# Fitting a small helical binder to shikimate kinase

The target is shikimate kinase from Micrococcales: MTRDGRASIILIGPMAAGKSWLGRGLAQSHGYAFVDSDEYIVAHHGEIAQIFVDHGEAHFRDLEASSIEEILREDLGERSVVSLGGGAPMSERVRRLLQGHTVVFVRVDADTVRPRIMRDASRPMLQPDPMRRWQEIFDERVGTYEELADIVVDASGPRDVPELVEEIHHAVQDKKHQAESESHEVG

The starting binder has 69 residues: MDPELKELLNELLKLEREYESDPELIGSEKYFDIKDFLYYFFEFMASGEDNVEEAIEAVREIIEYVKNS

The binder's first helix lies against the target's Ala49, Gln50 and Val53. Its second runs past the target's Glu47, Met15, Arg123 and Arg133, and its third meets the loop carrying Pro124 and Leu126. All structures and outcomes here are computed, and none has been checked by experiment. Each step mutates the best binder so far, called the parent sequence.

## Along the binder's helices

The binder's Tyr39, in the second helix, rests on the target's Met15, while Glu61, in the third, grazes Leu126. Do Tyr39Phe and Glu61Ala leave predicted binding unchanged? Yes, essentially, and the parent sequence stays. Neither new residue keeps a steady contact, so the old ones probably contribute little.

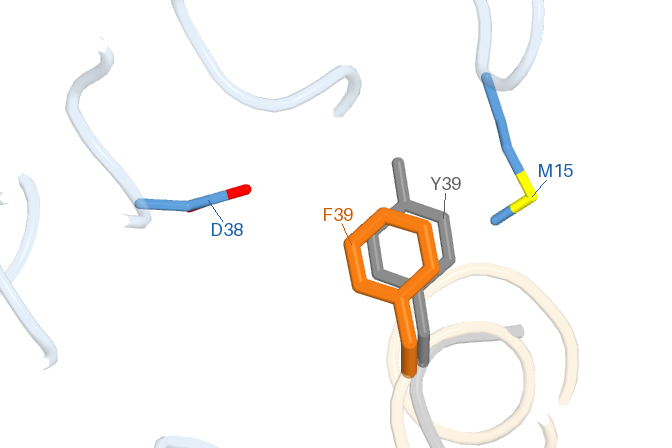
Tyr39Phe near the target's Met15 and Asp38, with the old side chain gray, the new one orange and target residues blue. Only one of the repeated predictions is pictured each time, with dashes for its possible hydrogen bonds; a bond that most other predictions lack is treated as absent in the text.

In the first helix, Lys6 lies against the target's Val53; in the second, Glu29 and Lys35 form salt bridges with its Arg123 and Glu47. Is the Lys6Arg, Glu29Asn, Lys35Gly variant predicted to bind worse? Yes, far worse, with no reliable placement on the target. Removing those charges may matter, as may putting flexible glycine in a helix.

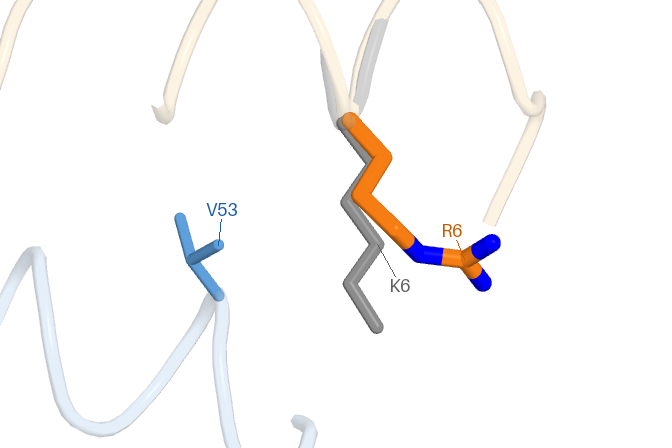
Lys6Arg beside the target's Val53, with the variant laid onto the earlier pose.

The binder's Glu16 sits near the target's like-charged Glu47, Phe37 touches Leu126, Phe42 covers Ala49 and Phe52, and Glu43 meets Met15. Is predicted binding diminished by Glu16Asp, Phe37Val, Phe42Trp and Glu43Arg? Yes, greatly, and the binder's position becomes uncertain. Shrinking one hydrophobic anchor, enlarging another and reversing a charge could each contribute.

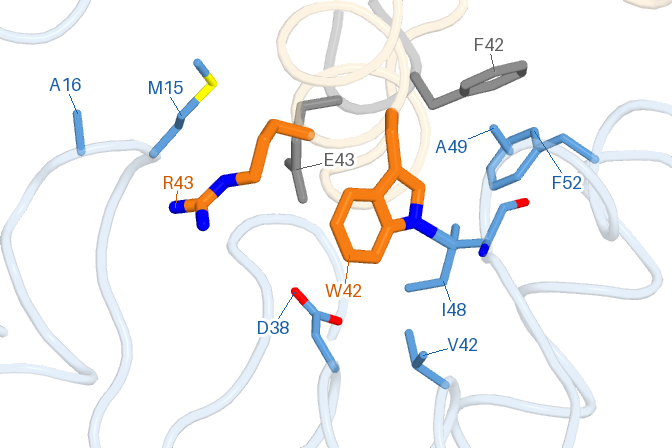
Glu43Arg and Phe42Trp near the target's Met15, Ala49 and Phe52.

Leu38, in the second helix, contacts the target's Ala49. In which direction does Leu38Ala, together with Glu16Ser near the target's Glu47, shift predicted affinity? Downward, again without a dependable pose. Serine removes a possible repulsion, but alanine may be too short to fill leucine's place.

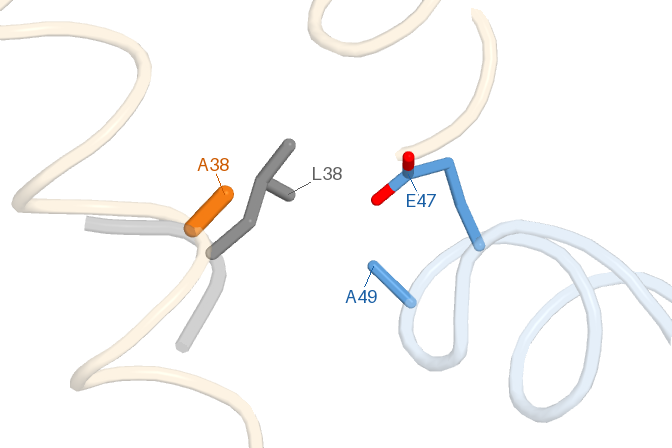
Leu38Ala near the target's Glu47 and Ala49.

## Around the binder's Phe44 and Leu38

Late in the second helix, Phe44 touches the target's Met15, Gln127, Pro130, Arg133 and Ile137. Ala46 brushes Glu57, Arg61 and Arg141, while the binder's loop residue Glu49 has no steady partner. Do Phe44Leu, Ala46Leu and Glu49Gln bring stronger predicted binding? No, it roughly matches that of the parent sequence, which stays. Leu44 keeps only the target's Arg133, while Leu46 reaches Phe52 and Glu57, so losses and gains may cancel.

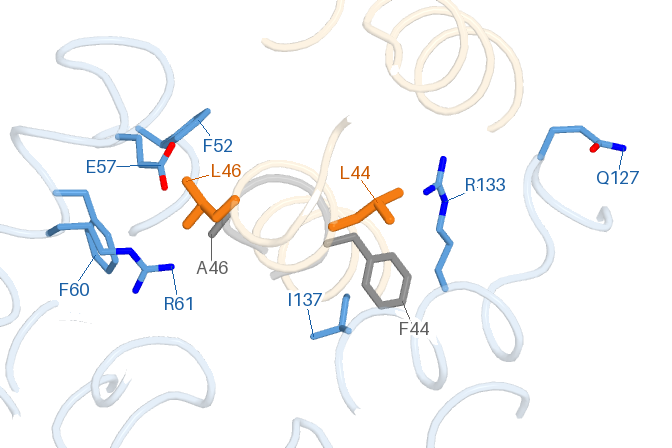
Phe44Leu and Ala46Leu near the target's Phe52, Glu57, Arg133 and Ile137.

The next step pairs Phe44Leu, in that same patch, with Leu38Ile, opposite the target's Ala49. Is the predicted result a stronger binder, a weaker one or no change? No real change, and neither mutation is kept. Ile38 only skims Ala49, but Leu44 contacts the target's Met15, Pro130, Arg133 and Trp134. Position 44 apparently does not need an aromatic ring.

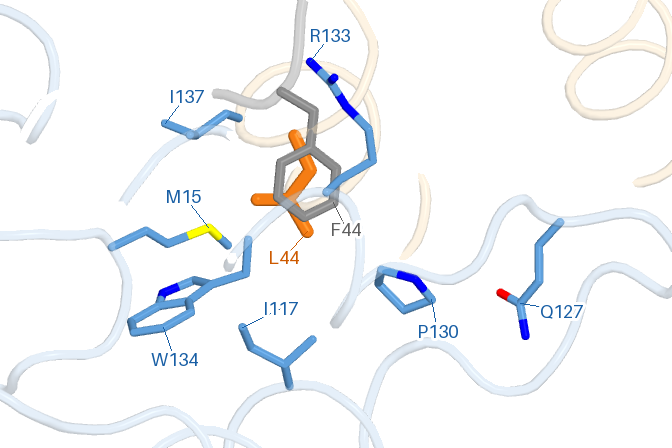
Phe44Leu among the target's Met15, Pro130, Arg133 and Trp134.

In the third helix, Tyr65 leans on the target's Pro124. Does Tyr65Trp, combined with Glu16Asn, Leu38Tyr and Phe44Leu at the sites just visited, leave predicted binding unchanged? No, it falls sharply, and no trustworthy pose emerges. Since Leu44 is tolerated in the earlier steps, suspicion falls on the others, perhaps the bulkier rings at 38 and 65.

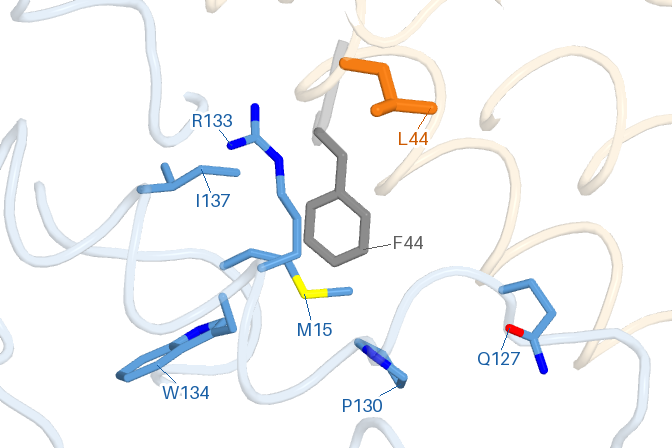
Phe44Leu near the target's Met15, Arg133 and Ile137.

The binder's Met45 and Ala46 both lightly touch the target's Glu57, and Leu38 meets Ala49. Is the Leu38Arg, Met45Asp, Ala46Asn variant predicted to bind worse? Yes. Arg38 still reaches the target's Ala49, while Asp45 and Asn46 only graze Arg133 and Glu57, respectively. Replacing nonpolar side chains with polar ones probably makes this face costlier to shield from water.

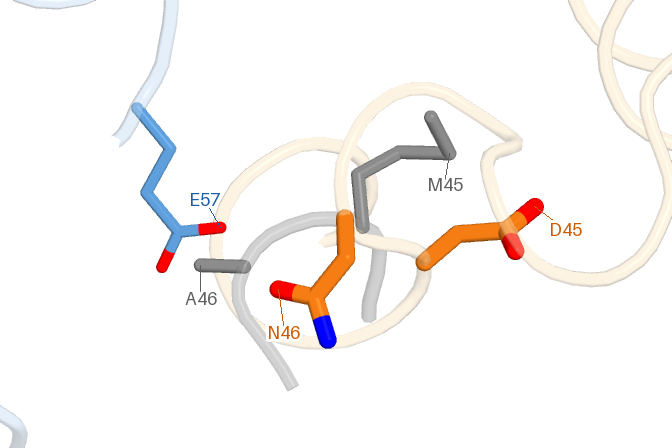
Ala46Asn and Met45Asp near the target's Glu57, with the old binder laid onto the new pose.

## The target's Leu126 loop and Gln50 helix

Tyr40, midway along the second helix, contacts the target's Met15 and Ile117, and Ala58, in the third, brushes Leu126. Is predicted binding diminished by Tyr40Phe and Ala58Asn? No, it is enhanced, and this becomes the parent sequence. Phe40 keeps both partners, while Asn58 settles against the target's Leu126 and hydrogen-bonds to the backbone of Gln127. The binder's Phe41 also gains Leu126. Shedding a hydroxyl in nonpolar surroundings and adding a hydrogen bond could both help.

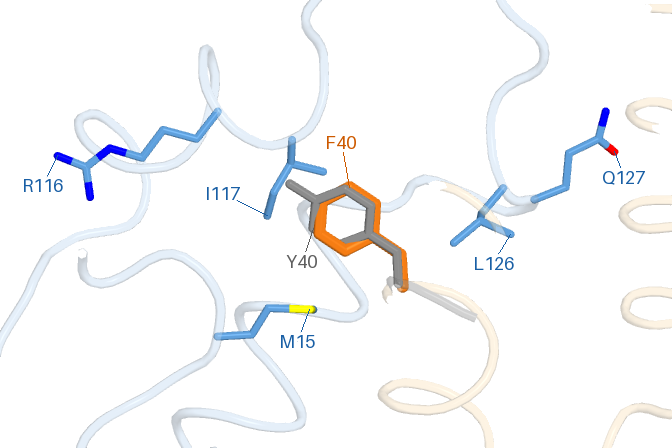
Tyr40Phe among the target's Met15, Ile117 and Leu126.

In the first helix, Asn10 now hydrogen-bonds to the target's Gln50, and Leu13 covers Ala49, Gln50 and Val53. The binder's Phe42 meets Ala49, Phe52 and Val53. Which way do Asn10Asp, Leu13Glu and Phe42Met move predicted affinity? Steeply downward, leaving the pose in doubt. A likely cause is added negative charge against a largely hydrophobic patch flanked by acidic residues, though losing the ring may also count.

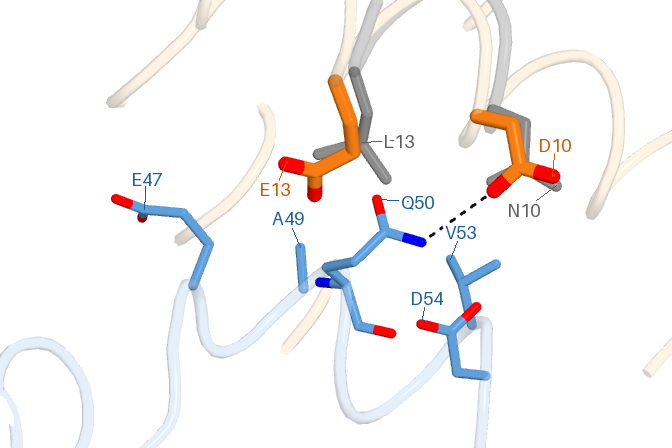
Leu13Glu and Asn10Asp facing the target's Glu47, Ala49, Gln50, Val53 and Asp54.

## The charged edges of the interface

The binder's Glu49 now forms a salt bridge with the target's Arg133, and Lys6 still touches Val53. Do Lys6Leu and Glu49Asp bring stronger predicted binding? No, it weakens. Leu6 keeps its partner, but the shorter Asp49 hardly reaches Arg133. The binder also loses Asn10's hydrogen bond and the packing of Phe41 and Asn58 against the target's Leu126, so the cost may be spread across the interface.

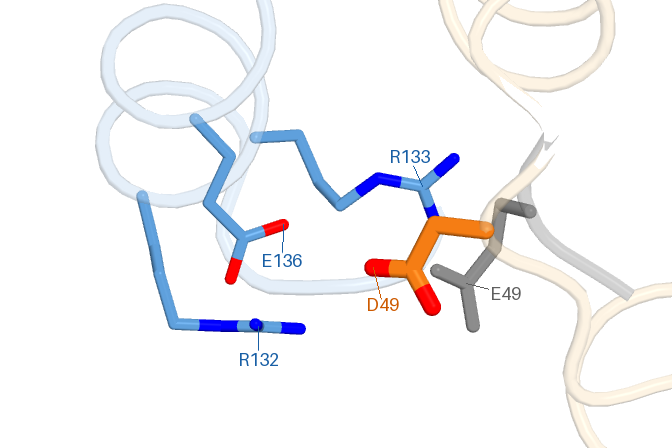
Glu49Asp near the target's Arg132, Arg133 and Glu136.

Early in the second helix, Glu29 pairs with the target's Arg123; near its end, Ala46 now touches Phe52. Are Glu29Lys and Ala46Pro predicted to give a stronger binder, a weaker one or no change? A stronger one, and both are carried forward. Lys29 bridges to the target's Asp120, while the binder's Asp36 picks up Arg123, so the charge reversal may simply find a better pairing. Pro46 only grazes the target's Glu57, which leaves its role unexplained.

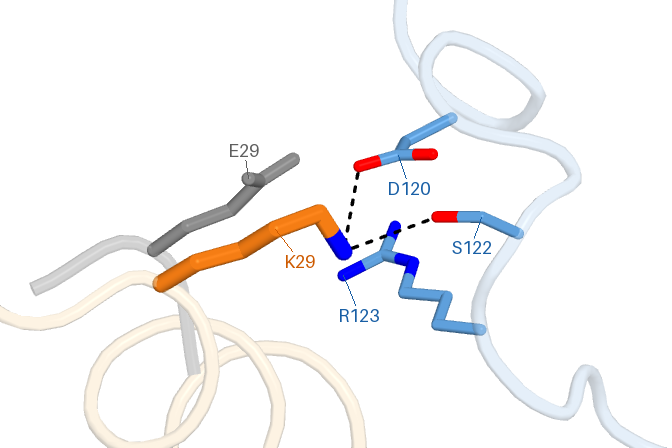
Glu29Lys beside the target's Asp120, Ser122 and Arg123.

## The target's Met15 patch and its rim

The binder's Tyr39 touches the target's Met15, Ile62 meets Pro124, and Phe44 spans Met15, Leu126, Pro130, Arg133, Trp134 and Ile137. Do Tyr39Lys, Phe44Val and Ile62Met leave predicted binding unchanged? No, it goes up, giving a new parent sequence. Lys39 and Met62 keep the same partners, and Val44 retains only the target's Arg133 and Ile137. Meanwhile, the binder's Phe40 gains Leu126 and Pro130, suggesting that a smaller neighbour lets it settle deeper.

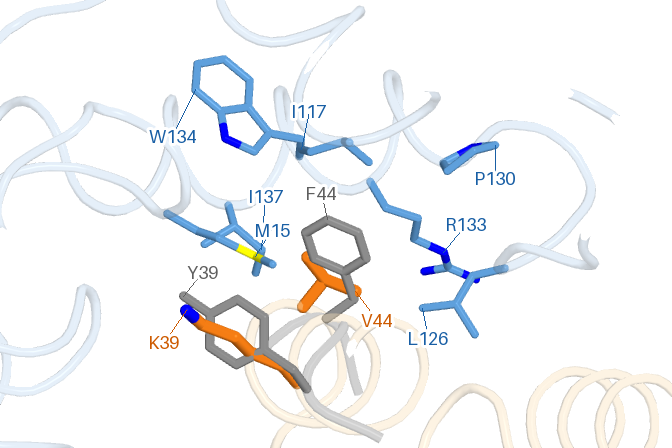
Phe44Val and Tyr39Lys near the target's Met15, Leu126, Pro130, Arg133 and Ile137.

In this parent sequence, first-helix Ser21 and loop residues Glu49 and Asp50 have no steady target contacts, and Asn51 just brushes the target's Arg133. Is the Ser21Ala, Glu49Lys, Asp50Leu, Asn51Thr variant predicted to bind worse? No, it does better, and all four are kept. Lys49 forms a salt bridge with the target's Glu140 and a backbone hydrogen bond with Arg133, while Leu50 skims Leu126 and Arg133. Ala21 and Thr51 make no lasting contact, so Lys49 is the most visible explanation, though it is never tried alone.

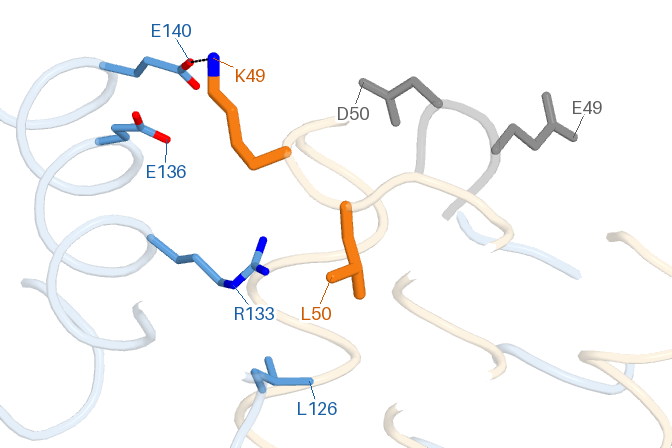
Glu49Lys and Asp50Leu near the target's Leu126, Arg133 and Glu140, with the old binder laid onto the new pose.

The binder's Phe40 now nestles among the target's Met15, Ile117, Met125, Leu126, Pro130 and Trp134. Phe41 touches Leu126, and Asn10 and Arg17 hydrogen-bond to Gln50. Is predicted binding diminished by Asn10Thr, Arg17Tyr, Phe40Met and Phe41Val? Yes, severely. Tyr17 keeps its hydrogen bond and Val41 its contact, but Thr10 loses the target's Gln50, and Met40 loses Ile117, Met125 and Trp134. A flexible methionine probably fills this pocket less well than a broad ring.

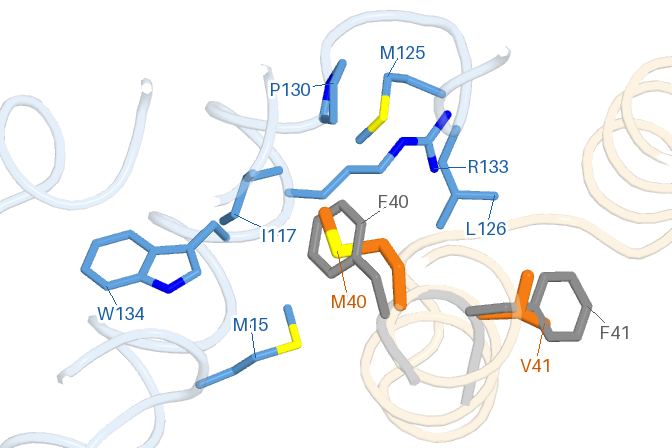
Phe40Met and Phe41Val among the target's Met15, Ile117, Leu126 and Trp134.

The binder's Glu16 still sits near the target's Glu47, and Asp36 forms a salt bridge with Arg123. In which direction do Glu16Leu and Asp36Ala shift predicted affinity? Neither, to any clear degree, so the parent sequence stays. Leu16 rests against the target's Glu47, while Ala36 only brushes Arg123 and Met125. Relieving a repulsion may offset the lost bridge, or both may matter little.

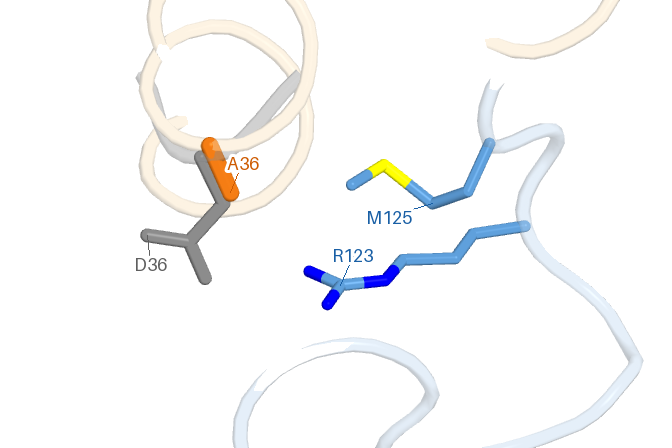
Asp36Ala beside the target's Arg123 and Met125.

## The whole interface

The best design combines Ser21Ala, Glu29Lys, Tyr39Lys, Tyr40Phe, Phe44Val, Ala46Pro, Glu49Lys, Asp50Leu, Asn51Thr, Ala58Asn and Ile62Met. It is predicted to bind far better than the starting binder, with a confidently modelled interface.

Its sequence is: MDPELKELLNELLKLEREYEADPELIGSKKYFDIKDFLKFFFEVMPSGKLTVEEAIENVREMIEYVKNS

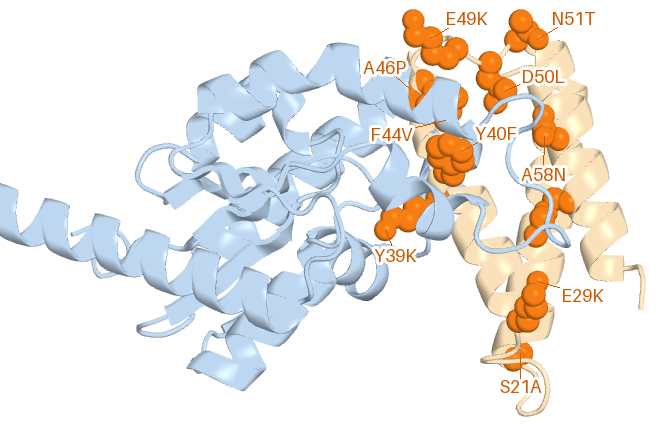
The final complex, with the target pale blue, the binder pale orange and side chains that differ from the start shown as orange spheres.

Because mutations always come in groups, advice on any single position is an inference. The predictions favor two hydrophobic contact regions. In one, the binder's Phe40 fills the pocket between the target's Met15, Leu126 and Trp134, supported by Phe37, Phe41 and a compact Val44. In the other, the binder's Leu13, Leu38 and Phe42 cover the target's Ala49, Phe52 and Val53.

Around these, the predictions favor matched polar partners: binder lysines at 29, 35 and 49 for the target's Asp120, Glu47 and Glu140, and an acid at 33 for Arg123. The binder's Asn10 and Arg17 hydrogen-bond to the target's Gln50, and Asn58 to the backbone of Leu126 and Gln127.

They disfavor combinations that put charge at binder positions 13, 38 or 45, glycine at 35, a much smaller or larger residue at 38, or other side chains in place of the phenylalanines at 37, 40, 41 and 42.